Computed changes to an antibody Fv against 4a-hydroxytetrahydrobiopterin dehydratase

The target was 4a-hydroxytetrahydrobiopterin dehydratase from an unclassified Ferrovum.

Target sequence (residues cited without a prefix): MTQLLPLTDQDIAQALSQTLNNWSYVSQRLIRKWHTKNWLESMAVVNQISIIAEKEQHHPNLTIKYSEVIVELYTHDINAITRLDVILADAIEKDIQGIIN

Starting Fv (heavy chain H: and light chain L:, each numbered sequentially): VH: DVQLQESGPSLVKPSQTLSLTCSVTGDSSSFEYWSWIRKFPGNRLEYMGFVNKNGRTYYNPSLKSRISITRDTSKNQYYLDLNSVTTEDTATYYCANSLFDYWGQGTLVTVSA VL: DIVLTQSPATLSVTPGNSVSLSCRASQSVLPFFHWYQQKSHESPRLLIKYISERASGIPSRFSGSGSGTDFTLSINSVETEDFGMYFCQQTLSDPFTFGGGTKLEIK

This is the structural model for those sequences.
Amino acid sequence: MTQLLPLTDQDIAQALSQTLNNWSYVSQRLIRKWHTKNWLESMAVVNQISIIAEKEQHHPNLTIKYSEVIVELYTHDINAITRLDVILADAIEKDIQGIIN
Amino acid sequence: DVQLQESGPSLVKPSQTLSLTCSVTGDSSSFEYWSWIRKFPGNRLEYMGFVNKNGRTYYNPSLKSRISITRDTSKNQYYLDLNSVTTEDTATYYCANSLFDYWGQGTLVTVSA
Amino acid sequence: DIVLTQSPATLSVTPGNSVSLSCRASQSVLPFFHWYQQKSHESPRLLIKYISERASGIPSRFSGSGSGTDFTLSINSVETEDFGMYFCQQTLSDPFTFGGGTKLEIK
């Protein structure tokens, strides 16, 4: 079993600058917001995120709005950002980019 | 600037505990992890573990039953204890910061009867 | 464990020429991939962090690049001070691991 280790602030900054440049780090959480056309598109985005999260066995907090989906990531067990959060964020970004563009 | 210096015995007998000290001078306020790394004969590097500013530790699973890393913040020092050593623990031991920007000079520890 | 395989094991080069050192990871490590230099009788020195960012004080002739599993350290116009050992490292997965090293030596 991989040990759940908090990422350093520098680790997080590098992930944000490289692969997660549309994400933000606020209050020890990775945050991503997508604008959507309508409720059905918001549900489509959430459904796809759910598939990815189940595959990675790591799950975000999700907020679904008529024209917006908000994703919040952290590792609950240690209340910090870990490599699991970065891995999931990258997977979500790549997959959802193909849906909304 | 920041400097790290390892100190401790250069020779340890099998089954004993290897104990090393890393002394940190200068401004280490940006450090998040206080790490130990070793280099075996033949140039193989092994990351041993760290202690963070909150006292949480990470240990390489290959060492976790034998290793302890602790800090004394008042002395700006941190320590490696490696129990039950064998000749296979012969290596140069380095202390380093979280990003490995700063390394100590290294200290060779030989485990021999 | 994530295995980092460096090649070649030894690289002979005439000063002034350019070289590339390879490191292949057994699985993706982005962005947690770093390069170190270690000269004889010295401690390791961080060269490149997070794939491509030069560490403080590192000359611009050093550059890093790569994708999820294949990484390259490039040295343009090798200088005599550059000879020594080079190691790659991943810090994505436990345990953090190093490659076996590439020795850069004078031809």

All structures and binding outcomes here were predicted by a computer model, and none was measured.

Design 1 introduced L:Asp94Asn/L:Phe96Glu into the starting Fv, the first baseline, and predicted affinity decreased sharply. Both original CDR-L3 residues lay at the edge of contact with Arg83, and L:Asp94 also grazed Thr2 and Gln3. The changes removed one carboxylate and put another in place of a ring, but the variant could not be positioned reliably, leaving the cause unknown.

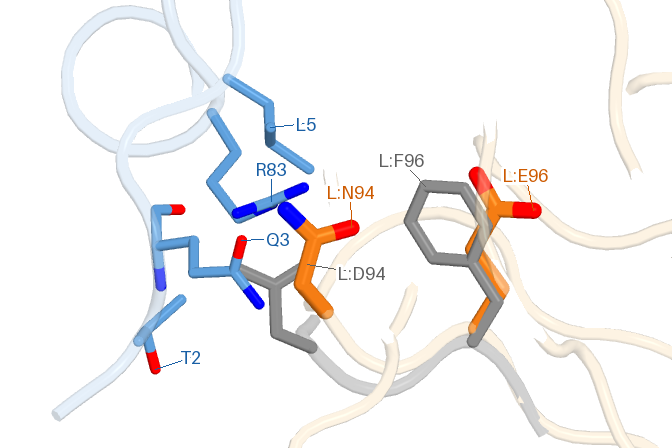
L:Asp94Asn/L:Phe96Glu is overlaid on the baseline pose near Thr2, Gln3, Leu5 and Arg83, with old side chains gray, new ones orange and target residues blue. The close-ups each come from a single predicted structure, whose polar contacts are dashed; the text counts only contacts that most of the models share.

Design 2, L:Leu92Glu/L:Asp94Ala, was predicted to be very harmful. L:Leu92 had rested against the helical residue Ile87 while its backbone hydrogen-bonded to Arg83. No dependable pose emerged, although glutamate would plausibly be a poor partner for isoleucine, and alanine removed the negative charge near Arg83.

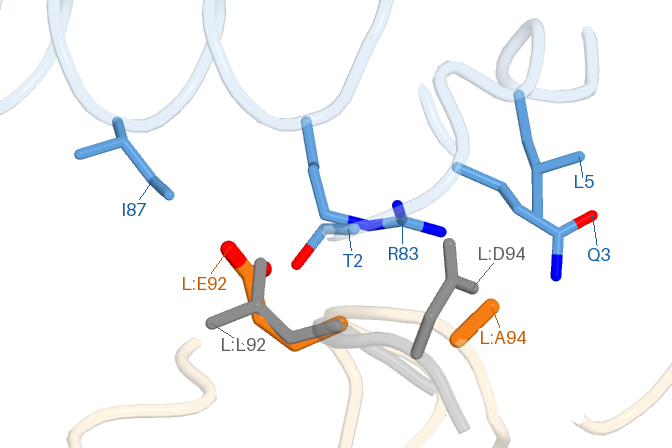
L:Leu92Glu/L:Asp94Ala is overlaid on the baseline pose near Leu5, Arg83 and Ile87.

With H:Tyr33Thr/L:Lys49Arg/L:Phe96Tyr in design 3, the modelled interface deteriorated greatly. H:Tyr33 in CDR-H1 had hydrogen-bonded to the Pro6 backbone and lain against Thr8, whereas framework L:Lys49 and L:Phe96 only brushed Gln10 and Arg83, respectively. Threonine may have been too short to replace tyrosine, but the binding mode was unresolved.

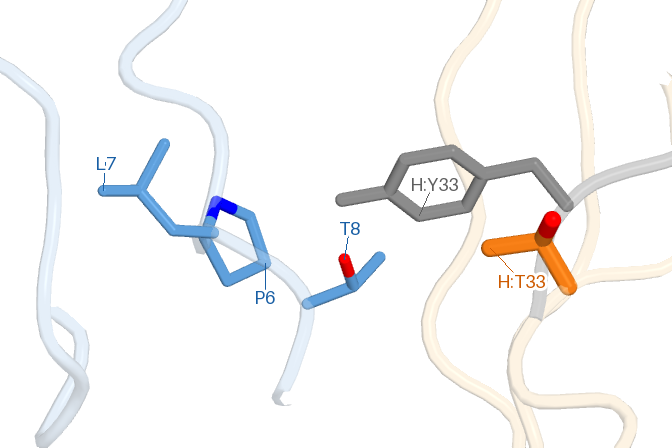
H:Tyr33Thr is shown with Pro6, Leu7 and Thr8.

Design 4 carried H:Tyr58Thr/L:Leu92Phe and was far inferior by the score. The changes removed a CDR-H2 ring that had covered Gln3 and Leu5 and enlarged the side chain facing Ile87. Without a trustworthy pose, neither could be singled out.

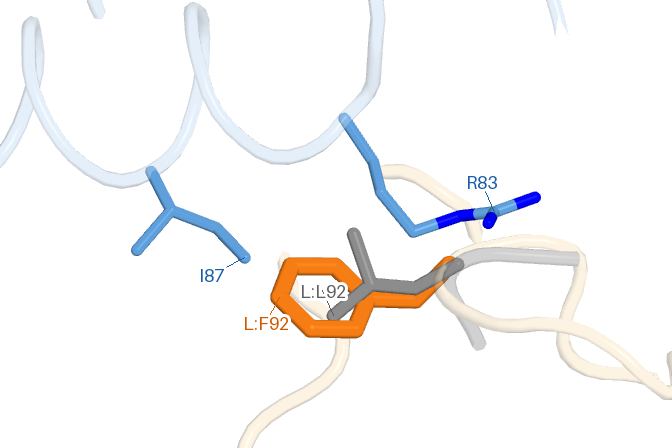
L:Leu92Phe is overlaid on the baseline pose beside Arg83 and Ile87.

For design 5, H:Glu32Asn/L:Phe32Glu, predicted affinity fell steeply. H:Glu32 had contacted Thr8, and L:Phe32 in CDR-L1 had lain against Leu7 and Asp11. The new pose was uncertain, but a carboxylate would be expected to suit neither the nonpolar leucine nor the acidic aspartate.

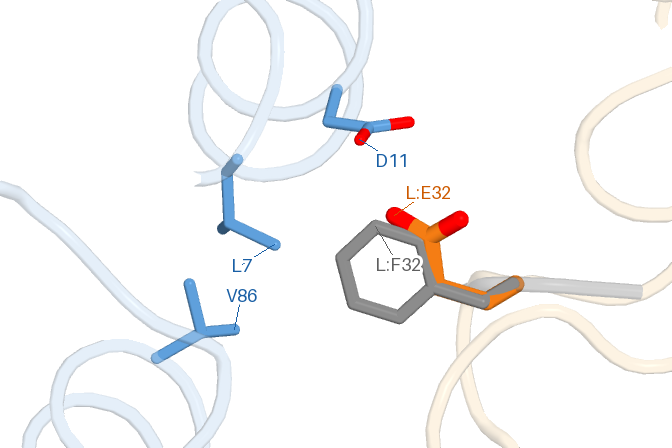
L:Phe32Glu is overlaid on the baseline pose near Leu7, Asp11 and Val86.

Design 6, H:Tyr58Trp/H:Leu99Trp, was predicted to be harmful. Indole rings replaced the tyrosine over Gln3 and Leu5 and a CDR-H3 leucine that scarcely reached Gln10. Crowding was possible, though no reliable complex was obtained to show it.

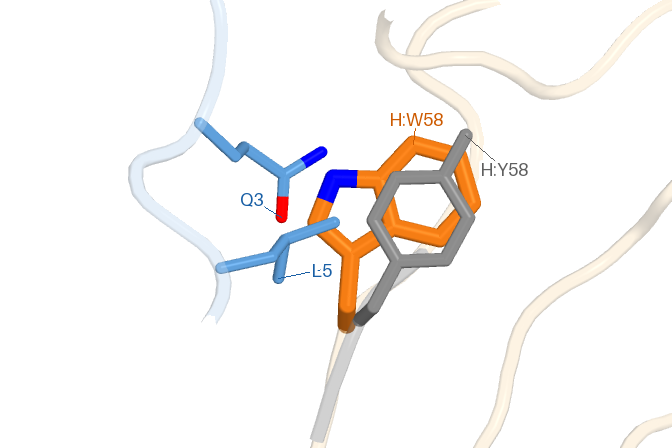
H:Tyr58Trp is overlaid on the baseline pose beside Gln3 and Leu5.

Design 7 combined H:Glu32Asp/L:Phe32Tyr/L:Leu92Lys, and the modelled interface deteriorated severely. The changes shortened the acid at Thr8, added a hydroxyl near Leu7 and Asp11, and put a positive charge by Ile87 and Arg83. That charge may have been unwelcome, but the placement was too uncertain to tell.

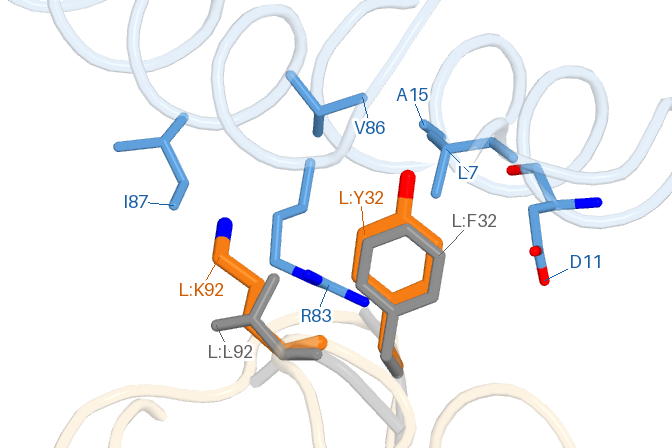
L:Phe32Tyr/L:Leu92Lys is overlaid on the baseline pose near Leu7, Asp11, Arg83 and Ile87.

In design 8, H:Ser98Asp/L:Pro31Phe, predicted affinity increased. L:Pro31 in CDR-L1 had touched Ala15 and Gln18; phenylalanine instead contacted Gln14, Ala15 and Val86, bridging two helical segments. H:Ser98 had no stable partner, and the aspartate just reached Thr8. The wider nonpolar coverage probably outweighed the loss of the H:Glu32 contact with Thr8 and of the hydrogen bond from the L:Tyr50 backbone to Gln18. This design became the baseline.

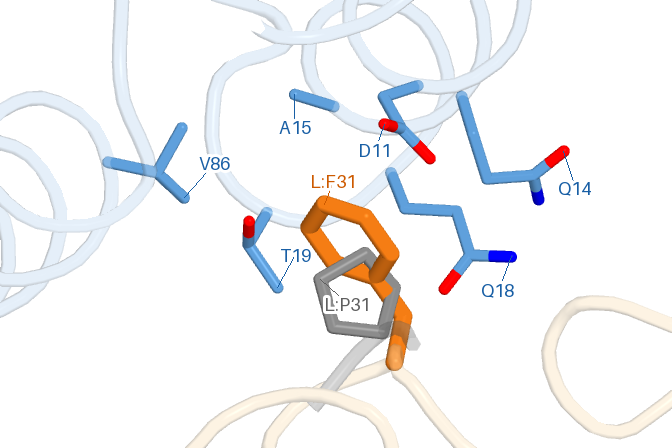
L:Pro31Phe is shown with Gln14, Ala15, Gln18 and Val86.

Design 9, H:Tyr33Trp/L:Phe31Pro, was inferior to that baseline by the score. Tryptophan lay against Thr8, whereas the tyrosine had been contacting Leu5. Proline returned to Ala15 and Gln18 and gave up Gln14 and Val86, while L:Phe32 lost Arg83. The L:Tyr50 bond to Gln18 reappeared and L:Leu30 reached Thr19, apparently without compensating. The result was consistent with a benefit from L:Phe31, although the tryptophan could also have contributed.

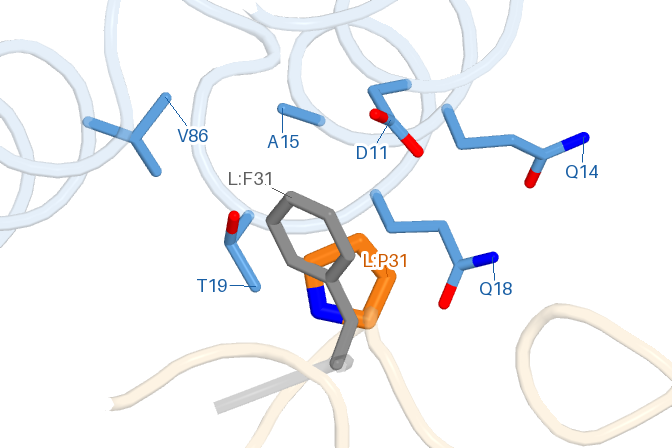
L:Phe31Pro is shown with Gln14, Ala15, Gln18 and Val86.

Design 10 introduced H:Phe50Thr/H:Tyr58Ala/L:Pro95Asn, and the modelled interface improved greatly. In CDR-H2, H:Phe50 had contacted Thr2 and Leu5, and H:Tyr58 had contacted Met1 and Thr2; both smaller replacements settled against Leu5. L:95 had no persistent partner before or after. Elsewhere, L:Asp94 gained a hydrogen bond to the Leu5 backbone, H:Asp98 closed on Thr8, and L:Phe32 reached Val86. Removing two rings may have let the target's N-terminal loop sit closer, although an indirect effect of the proline replacement could not be excluded. All three changes entered the baseline.

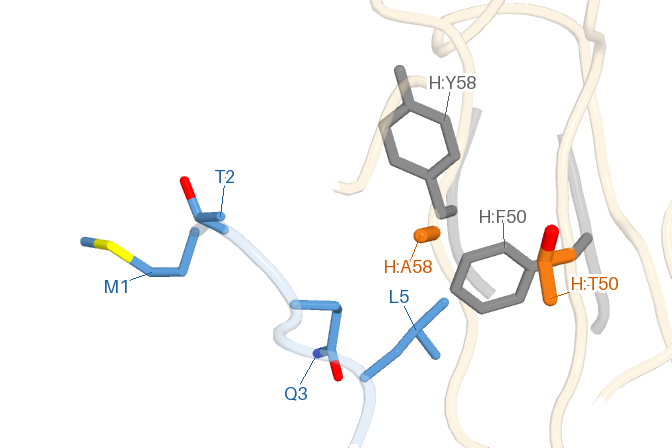
H:Phe50Thr/H:Tyr58Ala is shown with Met1, Thr2, Gln3 and Leu5.

Design 11, L:Phe31Tyr/L:Tyr50Glu, was predicted to be strongly harmful. Tyrosine at L:31 kept the same partners as phenylalanine. L:Tyr50 in CDR-L2 had lain against Gln10 and Gln14 and hydrogen-bonded to both the backbone and side chain of Asp11. Glutamate contacted and hydrogen-bonded to Gln14 but brought a negative charge close to Asp11, with which L:Phe32 also lost contact. Trading a hydrogen-bond donor for a repelling charge was the likelier cause.

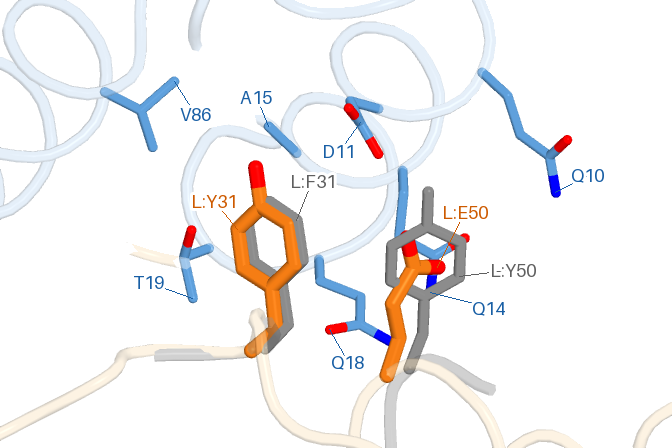
L:Phe31Tyr/L:Tyr50Glu is shown with Gln10, Asp11, Gln14, Ala15 and Val86.

With L:Phe31Leu/L:Tyr50Phe in design 12, predicted affinity again decreased sharply. Leucine kept Gln14 and Ala15 but fell short of Val86. Phenylalanine at L:50 covered Gln10, Asp11 and Gln14 yet, lacking the hydroxyl, made neither hydrogen bond. L:Asp94 also parted from Leu5. Both the shorter reach and the missing donor could have mattered.

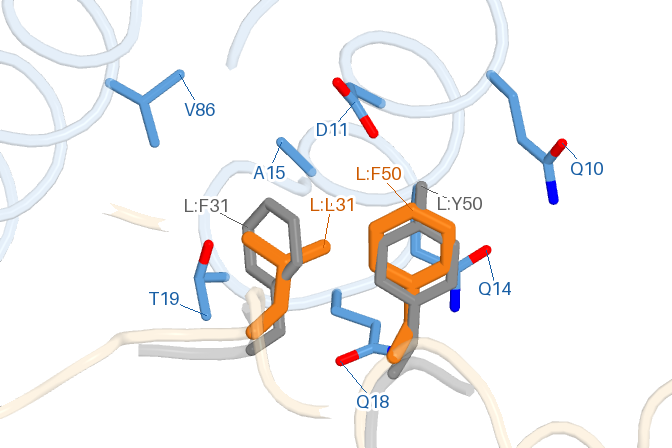
L:Phe31Leu/L:Tyr50Phe is shown with Gln10, Asp11, Gln14, Ala15 and Val86.

Design 13, H:Asn52Asp/H:Arg56Gln, was predicted to be helpful. In CDR-H2, H:52 remained at the margin of Leu5 and Pro6. H:Arg56 had hydrogen-bonded to the Leu4 backbone and touched Ile78, whereas glutamine rested on Pro6. New hydrogen bonds joined L:Lys49 to Gln10 and H:Glu32 to the Asp9 backbone, though the latter brought two acidic side chains together. The local contacts did not readily explain the gain, which may have come from these more distant adjustments. Both changes were carried into the baseline.

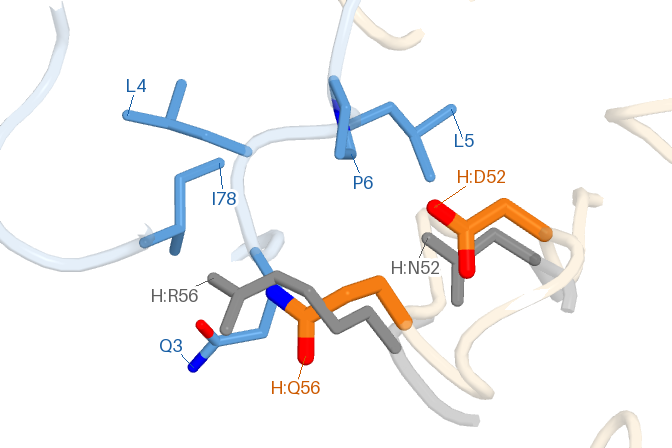
H:Asn52Asp/H:Arg56Gln is shown with Leu4, Leu5, Pro6 and Ile78.

Design 14 carried H:Tyr33Asp/L:Leu92Met, and the modelled interface deteriorated markedly. H:Tyr33 had by now been contacting Leu5 and Thr8 and hydrogen-bonding to both the Pro6 backbone and Arg83. Aspartate made neither bond and only skimmed Leu5 and Thr8, probably because it was too short. Methionine kept Ile87, but the L:92 backbone bond to Arg83 disappeared, as did the contact of L:Leu30 with Ile87.

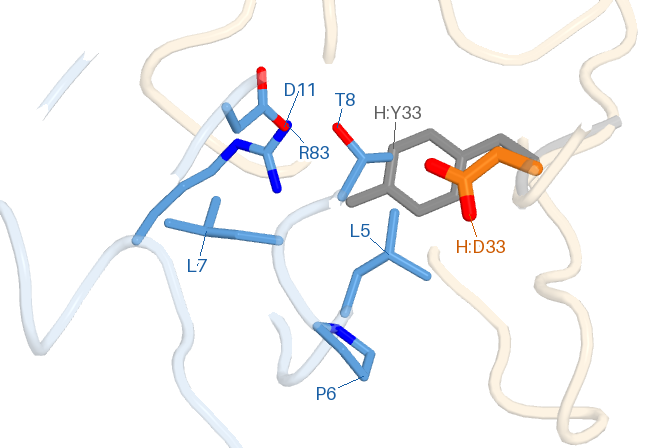
H:Tyr33Asp is shown with Leu5, Pro6, Thr8 and Arg83.

Design 15, H:Tyr59Leu/L:Tyr50Leu, was far inferior by the score. H:59 had no lasting target contact in either form. Leucine at L:50 hardly reached Asp11 and lost the tyrosine's hydrogen bonds and its contacts with Gln10 and Gln14. The Fv shifted, and H:Glu32 left Thr8 and Asp9, suggesting that L:Tyr50 had helped to fix the overall orientation.

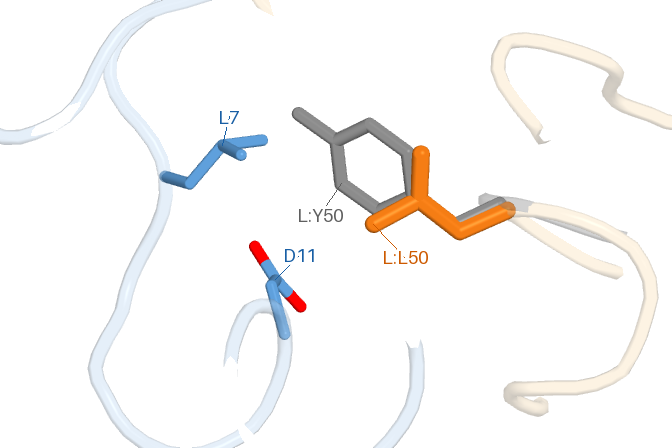
L:Tyr50Leu is shown near Leu7 and Asp11, with the baseline Fv overlaid on the new pose.

For design 16, H:Tyr33Glu/L:Leu92Arg, predicted affinity dropped substantially. Arginine preserved the Ile87 contact and the backbone bond to Arg83. Glutamate abandoned the tyrosine's partners, touching Gln3 and hydrogen-bonding to the Leu4 backbone. In the displaced pose, H:Tyr47 bonded to Gln3, and H:Glu32 moved from Thr8 and Asp9 to Leu5 and Pro6. The N-terminal loop appeared to have slipped along the heavy chain.

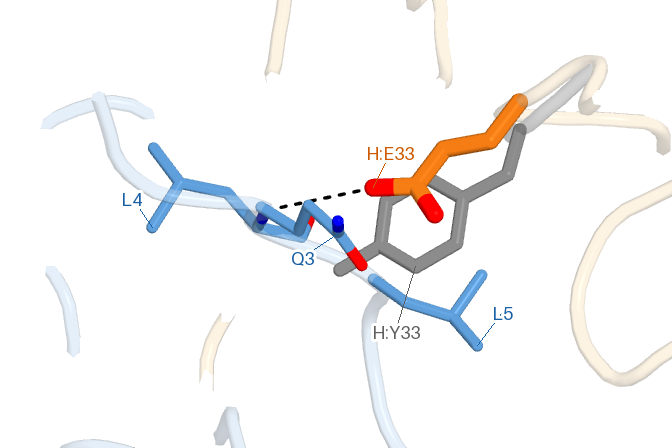
H:Tyr33Glu is shown with Gln3, Leu4 and Leu5, with the baseline Fv overlaid on the new pose.

Design 17, H:Tyr33Glu/H:Leu99Ile, was predicted to be very harmful. Glutamate retained only Leu5, and H:99 exchanged faint contacts with Gln10 and Asp11 for a faint one with Leu5. The Fv moved, H:Asp98 met Leu5, and H:Glu32 again migrated to Leu5 and Pro6. A similar slip with a different accompanying change pointed to H:33 as the common cause.

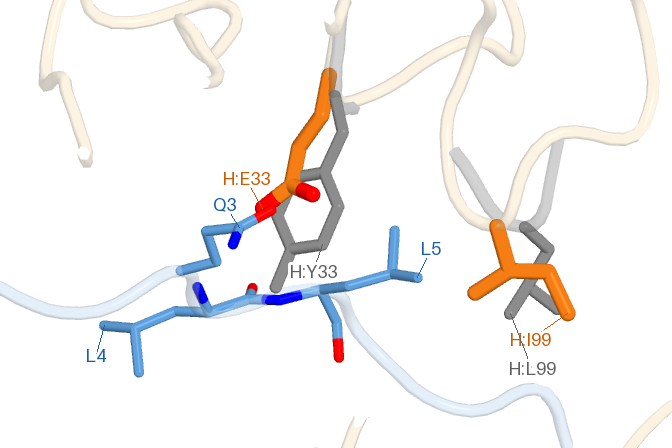
H:Tyr33Glu/H:Leu99Ile is shown with Gln3, Leu4 and Leu5, with the baseline Fv overlaid on the new pose.

Design 13 was the best overall, with a confidently modelled interface and much higher predicted affinity than the start. It contained H:Phe50Thr/H:Asn52Asp/H:Arg56Gln/H:Tyr58Ala/H:Ser98Asp/L:Pro31Phe/L:Pro95Asn.

Final Fv sequence: VH: DVQLQESGPSLVKPSQTLSLTCSVTGDSSSFEYWSWIRKFPGNRLEYMGTVDKNGQTAYNPSLKSRISITRDTSKNQYYLDLNSVTTEDTATYYCANDLFDYWGQGTLVTVSA VL: DIVLTQSPATLSVTPGNSVSLSCRASQSVLFFFHWYQQKSHESPRLLIKYISERASGIPSRFSGSGSGTDFTLSINSVETEDFGMYFCQQTLSDNFTFGGGTKLEIK

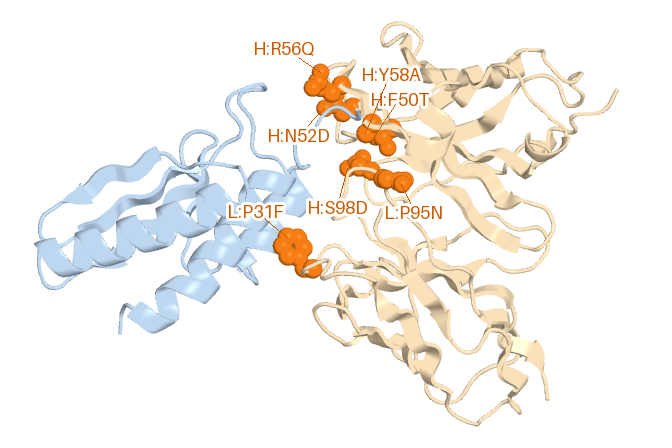
The final complex is shown with the target pale blue, the Fv pale orange and side chains that differ from the start as orange spheres.

Because changes were always combined, preferences at single positions remained inferences. The predictions favored a binder that held the N-terminal loop and the neighbouring helices together, using two tyrosines that each supplied a ring and a hydroxyl: H:Tyr33 among Leu5, Pro6, Thr8 and Arg83, and L:Tyr50 at Gln10, Asp11 and Gln14. They also favored phenylalanine at L:31 to span Gln14, Ala15 and Val86, phenylalanine at L:32 over Leu7, Asp11, Arg83 and Val86, and leucine at L:92 against Ile87. Arg83 was held by backbone hydrogen bonds from L:Thr91 and L:Leu92, a salt bridge with L:Asp94 and the ring of L:Phe96. Around Leu5, the small pair H:Thr50 and H:Ala58 was preferred to the original rings, with neutral H:Gln56 at Pro6. The predictions argued against replacing either anchoring tyrosine, even with another aromatic residue, and against placing acids beside Asp11, charges beside Ile87 or extra bulk at H:58.